# Nanobody variants against a Cellulomonas YCII-related domain-containing protein

Target sequence: MSTTTTWTVLLYGDEASWKALDGPALEALDASHRTFVARCAADGHEILASEQLEYAATARVVRRSAGRPAAPTDGPFAETAEQLGGFYLVRTADGVALAQLVAEVLTEDADIRPSVDHSA

Starting nanobody, numbered sequentially like the target: QVQLVESGGGLVQAGGSLRLSCAASGANAGFAAMTWFRQAPGKEREFVAAVKRFGGSTTYLPSVKGRFTISRDNAKNTVYLQMSSLKPEDTAVYYCGGRGFMGYNDEDRYRYWGQGTQVTVSS

In silico complex, binder last:
């Protein structure tokens, strides 16, 4: 595969578990991400962007409801324990290898999908 | 163990320029953002400028915007603060901080700090 494609790595986790991490555990979590970034560089996965999101309770949520105004409300959007915590945007020729690296190095659950190619 | 080391501070006349450096050593250069803060005598620590590792986004304290430029050299794991048109009110100890990728929502978002470098701007 010589053609690169952009992939989005969406990271999920349990916010209560994240809030409970102590100093050494927080350091270990951060170290796993530093390792991921270093491995991406070594393996030819180009990270284009990344963000850590604030906890879901800080979100503004917009829903559509028949006959109702679409006024924003407070988060979380999802009514589950797992919440979106952050993402990486990655350009790579090998998205399967990228997913394997995420599994090897990171501890979050991940949804890893290629971006739609809009080139004409 | 990750270590941040600032350099480039000194004494300069008002209107002058300095370039501060912050080098990360001893660990992977994976910080999500690197940030300059400053603390003048008798004042609280103040955000100055930040640059994200990916995407190139920069953010500045309004009072330094247009005078200071933050940049990064990922190959050297180093962040720079180019300061120009310096004013006496820019006198402070300047600190470099590193922000993790997925550290969670607490007051210690910057888990790694340098020792600081003194900038003194004479009138």
């Amino acid at each position: 595969m010589s053609t690169t494609t952009t992939w989005t790595v969406l990271l999920y986790g349990d916010e209560a578990s994240w809030k409970a991490l102590d100093g050494p555990a927080l350091e270990a979590l951060d170290a796993s991400h530093r390792t991921f970034v270093a491995r991406c560089a070594a393996d030819g996965h180009e990270i284009l962007a990344s963000e850590q999101l604030e906890y879901a309770a800080t979100a503004r949520v917009v829903r559509r409801s028949a006959g109702r105004p679409a006024a924003p409300t407070d988060g979380p959007f999802a009514e589950t324990a797992e919440q979106l915590g952050g993402f990486y945007l990655v350009r790579t020729a090998d998205g399967v290898a990228l997913a394997q690296l995420v599994a090897e190095v990171l501890t979050e659950d991940a949804d890893i999908r290629p971006s739609v190619d809009h080139s004409a | 163990q990750v270590q941040l080391v600032e350099s480039g501070g000194g004494l300069v006349q008002a209107g002058g320029s300095l370039r501060l450096s912050c080098a990360a050593s001893g660990a992977n250069a994976g910080f999500a953002a690197m940030t300059w803060f400053r603390q003048a005598p008798g004042k609280e620590r103040e955000f100055v400028a930040a640059v994200k590792r990916f995407g190139g986004s920069t953010t500045y304290l309004p009072s330094v915007k247009g005078r200071f430029t933050i940049s990064r050299d990922n190959a050297k794991n180093t962040v720079y603060l180019q300061m120009s048109s310096l004013k006496p009110e820019d006198t402070a100890v300047y600190y470099c901080g590193g922000r993790g990728f997925m550290g969670y929502n607490d007051e210690d978002r910057y888990r790694y700090w340098g020792q600081g470098t003194q900038v003194t701007v004479s009138s």

All structures and binding effects here are computed from models of the interface, not measured.

## CDR2, CDR3 and the target's polar residues

Do R53S, R111K and Y112S reduce the binder's affinity for the target? Yes, predicted affinity falls, and the starting design remains the baseline. The variant has no reliable modelled position. The binder's Tyr112 hydrogen-bonds to target Glu27, Asp30 and Arg34, a reach that serine probably lacks, though the other swaps may also matter.

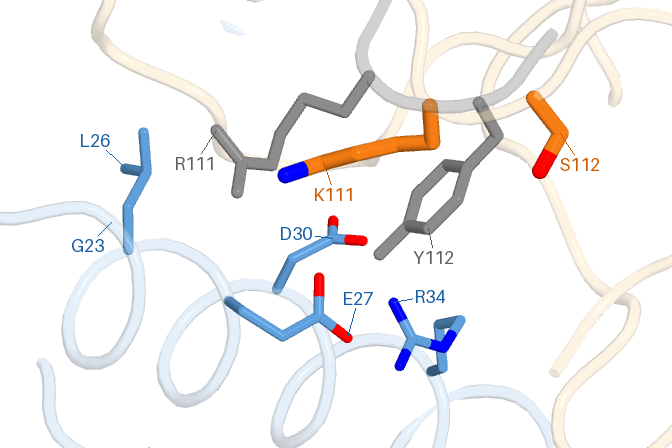
R111K and Y112S near target Glu27, Asp30 and Arg34, with old side chains gray, new ones orange and target residues blue. Here and below, any dashes link polar atoms that lie close in one sampled model; the text counts only contacts that most of the models share.

Do K52N, Y104R and Y112W improve complementarity with the target? No, predicted binding is about unchanged, so the baseline stays. Binder Asn52 replaces a salt bridge to target Glu51 with a hydrogen bond. In CDR3, Arg104 leaves the tyrosine's contacts with target Trp18, Leu29 and Tyr55 for Lys19, Leu26 and the Leu21 backbone. Binder Trp112 rests against target Asp30 without the old hydrogen bonds. Gains and losses may cancel.

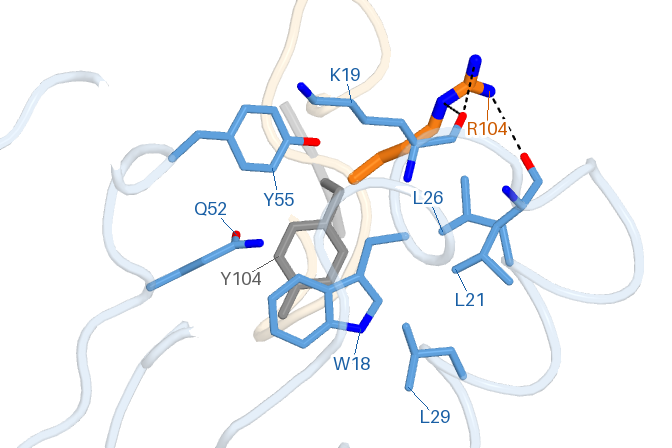
Y104R among target Trp18, Lys19, Leu21, Leu26 and Tyr55.

## CDR1, its neighbouring loops and the target helix

Would the variant with N28G, G30F and R53W bind better or worse than the baseline? Neither; it is predicted to bind about the same and is set aside. In CDR1, Gly28 keeps hold of target Arg34 through a backbone hydrogen bond, while Phe30 covers target Val37 and Ala38. Binder Trp53 finds no lasting partner. The added nonpolar contact brings no evident net benefit.

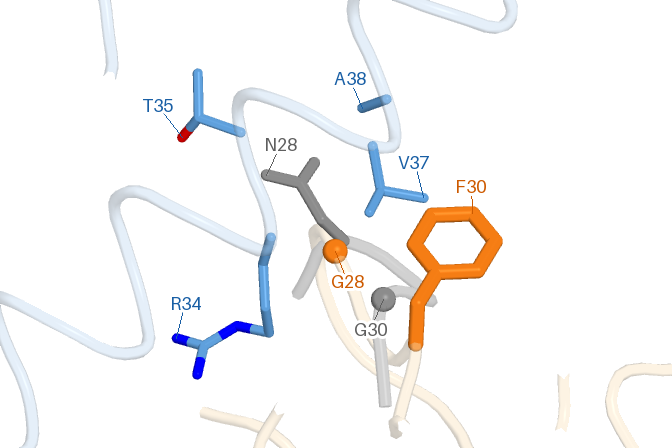
N28G and G30F beside target Arg34, Val37 and Ala38.

Would N28G, G30P and K52N disrupt binding? Yes, predicted binding is severely disrupted, and the baseline stays. The variant cannot be placed with confidence, so its contacts offer no explanation. N28G and K52N each appeared in a tolerated variant, but altering CDR1's flexibility while removing the salt bridge to target Glu51 may be too much at once.

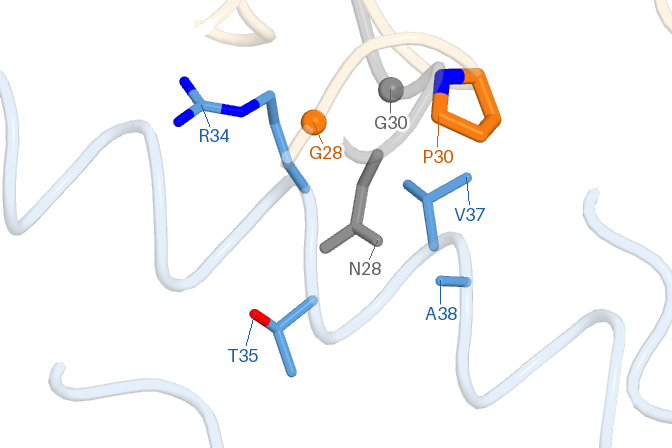
N28G and G30P near target Arg34 and Val37, with the variant laid onto the earlier design's pose.

Is binding preserved, improved or reduced following F31P, Y104R and Y112W? It is predicted to improve greatly, and this variant becomes the baseline. Binder Arg104 again lies along target Lys19 and Leu26 and hydrogen-bonds to the Leu21 backbone, which suits a long side chain with a polar tip. Binder Trp112 again meets target Asp30.

Pro31 has no consistent target contact, yet the binder's Val2, Ala27 and Ala29 now gather against target Arg34. The same CDR3 swaps gave no net gain alongside K52N, so the difference may come from proline shaping CDR1, from keeping Lys52, or from both.

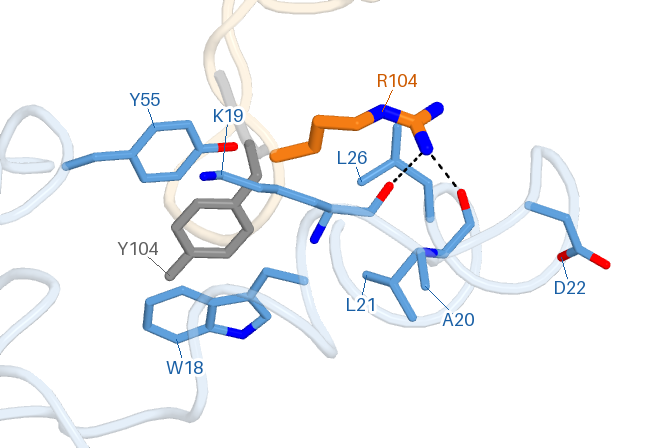
Y104R beside target Lys19, Leu21 and Leu26.

If F54Y, R111S and W112F went into the binder, would the complex be more or less stable? Less stable, by prediction, so none is kept. Binder Tyr54 retains phenylalanine's contacts with target Val37, Ile47 and Ala49, but neighbouring Gly55 loses its backbone pairing with target Leu48. In CDR3, Ser111 gives up contact with target Leu26 and trades the Asp30 salt bridge for a hydrogen bond, while Phe112 only grazes the helix. Any of these losses could contribute.

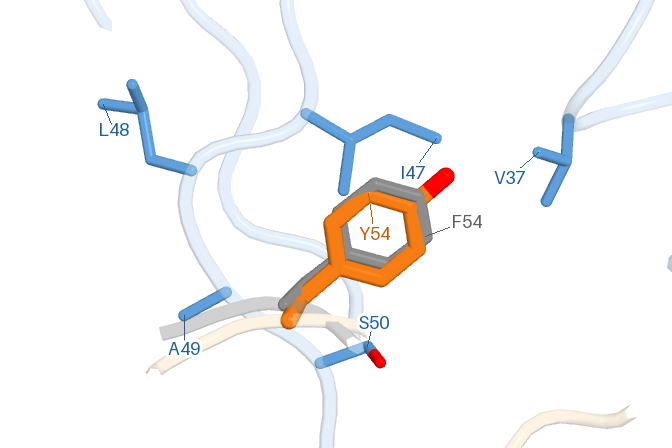
F54Y against target Val37, Ile47 and Ala49.

Do G30P and R53W reduce the binder's affinity? No, predicted affinity rises, and both swaps join the baseline. Binder Pro30 only brushes target Val37, and Trp53 has no persistent contact, so direct interactions explain little. Binder Phe101 does gain contact with target Ser50. Adjacent prolines at 30 and 31 may steady CDR1, but G30P also appeared in a much poorer variant, so context seems to matter.

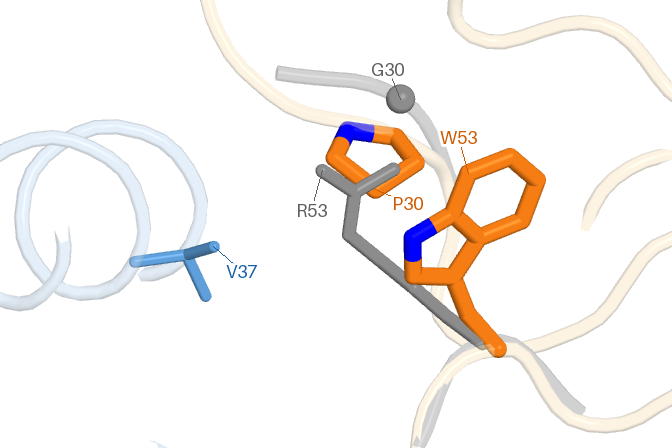
G30P and R53W with target Val37.

## CDR2 and CDR3 across the target's strands and helix

Do F54M, G55S and D106R improve complementarity? No, predicted binding worsens sharply, with no dependable pose, and the baseline stays. Methionine removes the binder's ring from target Val37, Ile47 and Ala49. Serine may hinder the backbone pairing that glycine makes with target Leu48, and arginine reverses a CDR3 charge beside target Tyr55. Their effects cannot be separated.

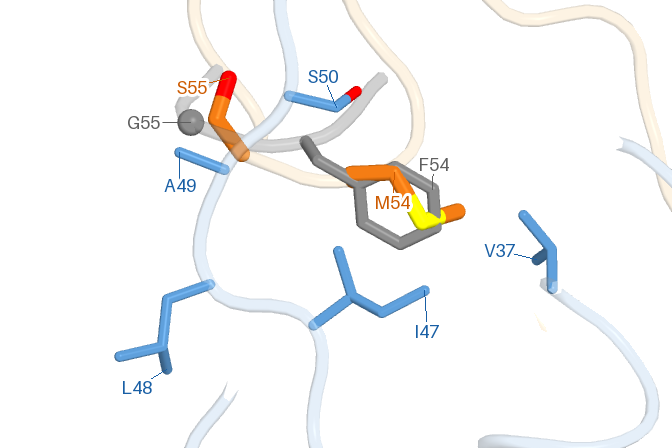
F54M and G55S near target Val37, Ile47, Leu48 and Ala49.

Would the variant with P30F and M102R bind better or worse than the baseline? Much worse, in the prediction, so it is dropped. Binder Met102 nestles among target Leu11, Trp18, His33, Gly85, Gly86 and Glu108. Arginine forms a salt bridge with Glu108 but leaves Leu11 and the glycines, perhaps because this largely nonpolar pocket suits a charge poorly. Binder Phe30, tolerated earlier, adds helix contacts, but it now displaces a proline, and neighbouring Ala29 loses target Arg34 and Val37.

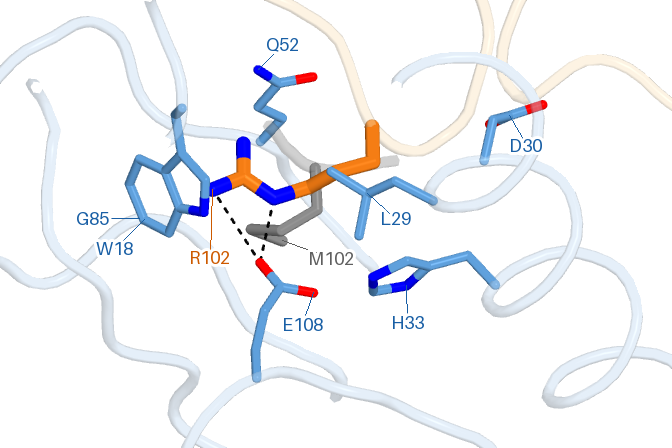
M102R among target Trp18, Leu29, His33 and Glu108.

Would K52S, F54Y and F101E disrupt binding? Yes, a large loss is predicted, and the baseline stands. Binder Ser52 no longer engages target Ser50 or Glu51, and Tyr54 slips off target Val37. Binder Glu101 makes a salt bridge to target Arg34 but loses the ring's contacts with Val37, Ser50 and Tyr88. The new charge pair apparently cannot cover these combined losses.

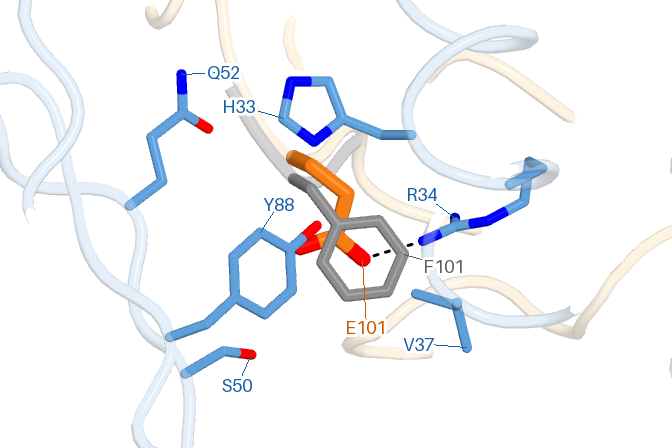
F101E near target His33, Arg34, Val37 and Tyr88.

Is binding preserved, improved or reduced following R104Y and W112Y? Predicted binding is greatly reduced, so the baseline keeps Arg104 and Trp112. Binder Tyr112 recovers hydrogen bonds to target Asp30 and Arg34, but Tyr104 sits by target Gln52 and Tyr55, abandoning Lys19, Leu21 and Leu26. Restoring both starting residues shows that the pair matters in this setting, without revealing which matters more.

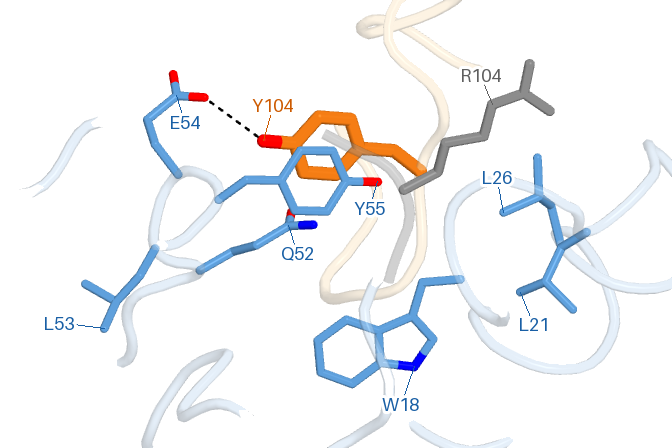
R104Y among target Leu21, Leu26, Gln52 and Tyr55.

If P30Q and G103E went into the binder, would the complex be more or less stable? The modelled complex is far less stable, and neither swap is kept. Binder Gln30 stays peripheral, while Ala29 again loses target Arg34 and Val37 as the proline goes. Binder Glu103 keeps glycine's backbone hydrogen bond to target Gln52 but adds no contact. Its bulk and charge may strain the loop, though the contacts do not establish this.

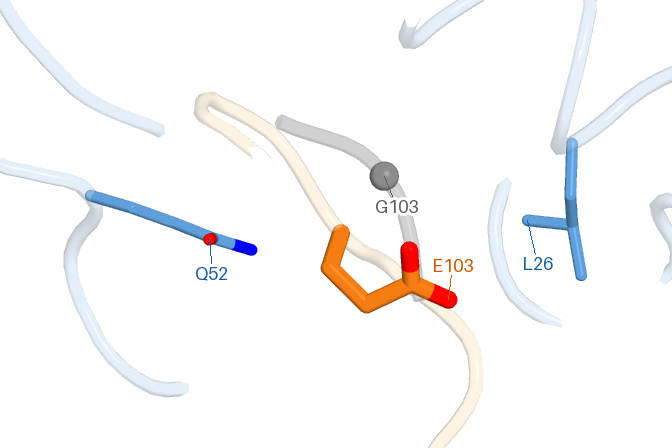
G103E near target Leu26 and Gln52, with the old binder laid onto the new pose.

Do F101M and R109G reduce the binder's affinity? Yes, predicted affinity drops steeply, leaving the baseline in place. Binder Met101 reaches target Glu51 and Phe87 but lets go of Val37, while Gly109 forfeits the salt bridge to target Glu54. A flexible chain may fill the space between helix and strands less well than a ring, or the lost charge may dominate.

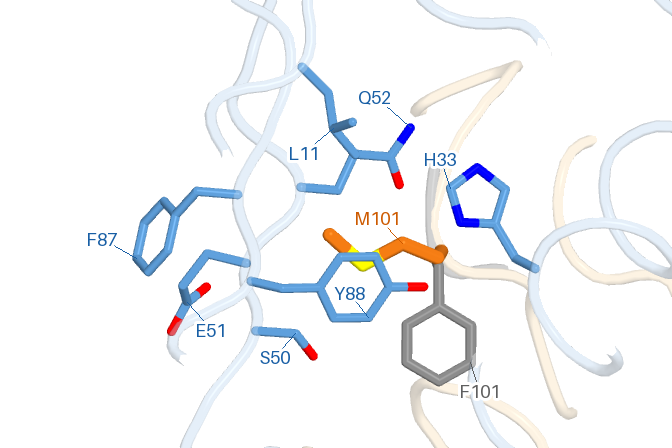
F101M among target His33, Ser50, Glu51, Phe87 and Tyr88.

## CDR1 and CDR3 at the rim

Do N28T, R104Y and N105D improve complementarity? No, predicted binding is far worse, no trustworthy pose emerges, and the baseline stays. Binder Asn105 hydrogen-bonds to target Glu54, so an aspartate there could be repelled. The variant also removes binder Arg104 and alters Asn28, which rests on target Arg34 and Ala38, leaving the cause uncertain.

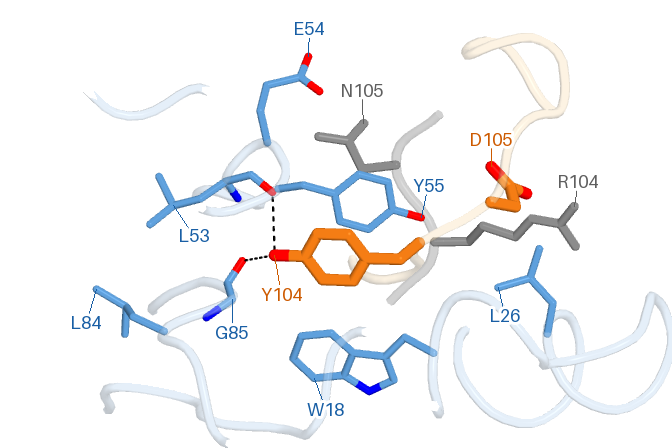
R104Y and N105D near target Leu26, Glu54 and Tyr55.

Would the variant with N28L and R111F bind better or worse than the baseline? It is predicted to bind far worse and is not carried forward. Binder Leu28 keeps target Ala38 but loses Arg34. Binder Phe111 has no lasting contact, whereas arginine lies against target Leu26 and pairs with Asp30. These partly charged surfaces seem ill suited to purely hydrophobic replacements.

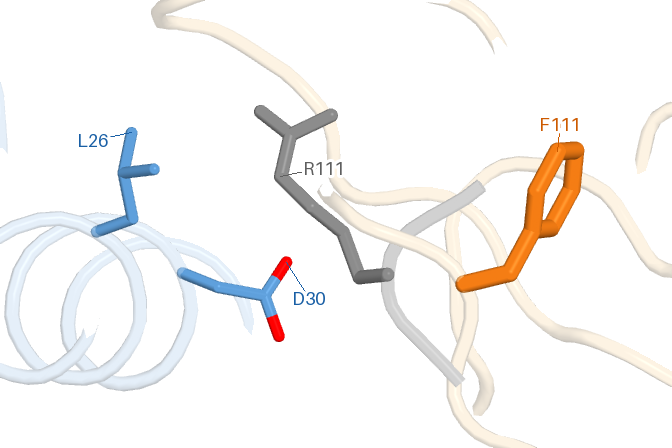
R111F near target Leu26 and Asp30.

Would N28T, G100S and R109H disrupt binding? Yes, predicted binding suffers heavily, so the baseline holds. Binder Thr28 only skims target Arg34, Thr35 and Ala38, and Ser100, like glycine, hardly meets the target. Binder His109, shorter than arginine and usually uncharged, loses the salt bridge to target Glu54. That loss may contribute, as it may with R109G, but neither swap is tested alone.

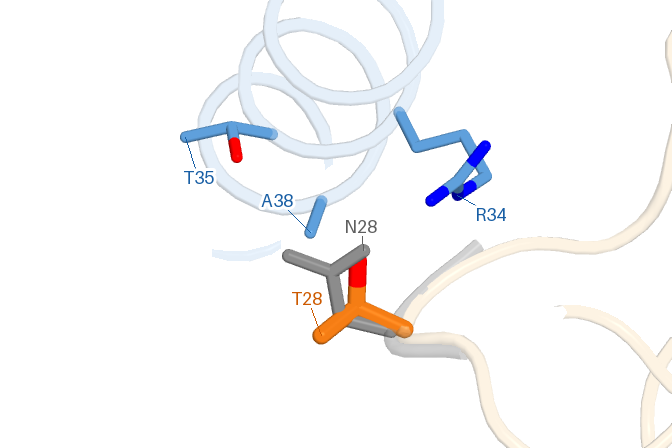
N28T beside target Arg34, Thr35 and Ala38.

## What the target favors

The best design carries G30P, F31P, R53W, Y104R and Y112W. It is predicted to bind far better than the start, with moderate confidence in its modelled interface.

Final sequence: QVQLVESGGGLVQAGGSLRLSCAASGANAPPAAMTWFRQAPGKEREFVAAVKWFGGSTTYLPSVKGRFTISRDNAKNTVYLQMSSLKPEDTAVYYCGGRGFMGRNDEDRYRWWGQGTQVTVSS

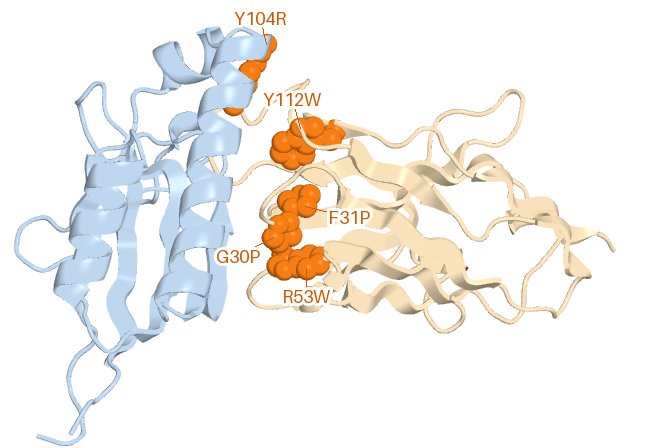
The whole final complex, with the target pale blue, the binder pale orange and side chains that differ from the start as orange spheres.

Because swaps come in groups, individual preferences are inferences. The predictions favor a hydrophobic centre: binder Phe54 over target Val37, Ile47 and Ala49, Phe101 between His33 and Tyr88, and Met102 in the pocket by Leu11 and Trp18. Glycines at binder positions 55 and 103 make backbone hydrogen bonds to target Leu48 and Gln52.

Around that centre, the predictions favor long, positive side chains. Binder Lys52, Arg109 and Arg111 pair with target Glu51, Glu54 and Asp30, respectively. Binder Arg104 reaches the target's Leu21 backbone, and is favored together with Trp112 against target Asp30. Neutral asparagines suit binder position 28, by target Arg34, and position 105, by target Glu54. Binder Pro30, Pro31 and Trp53 make little direct contact and may act through loop shape.

The predictions generally disfavor charges in the hydrophobic centre, larger residues at the two glycines, and removal of the salt bridges. New contacts alone are a poor guide, since several variants gain them while losing predicted affinity.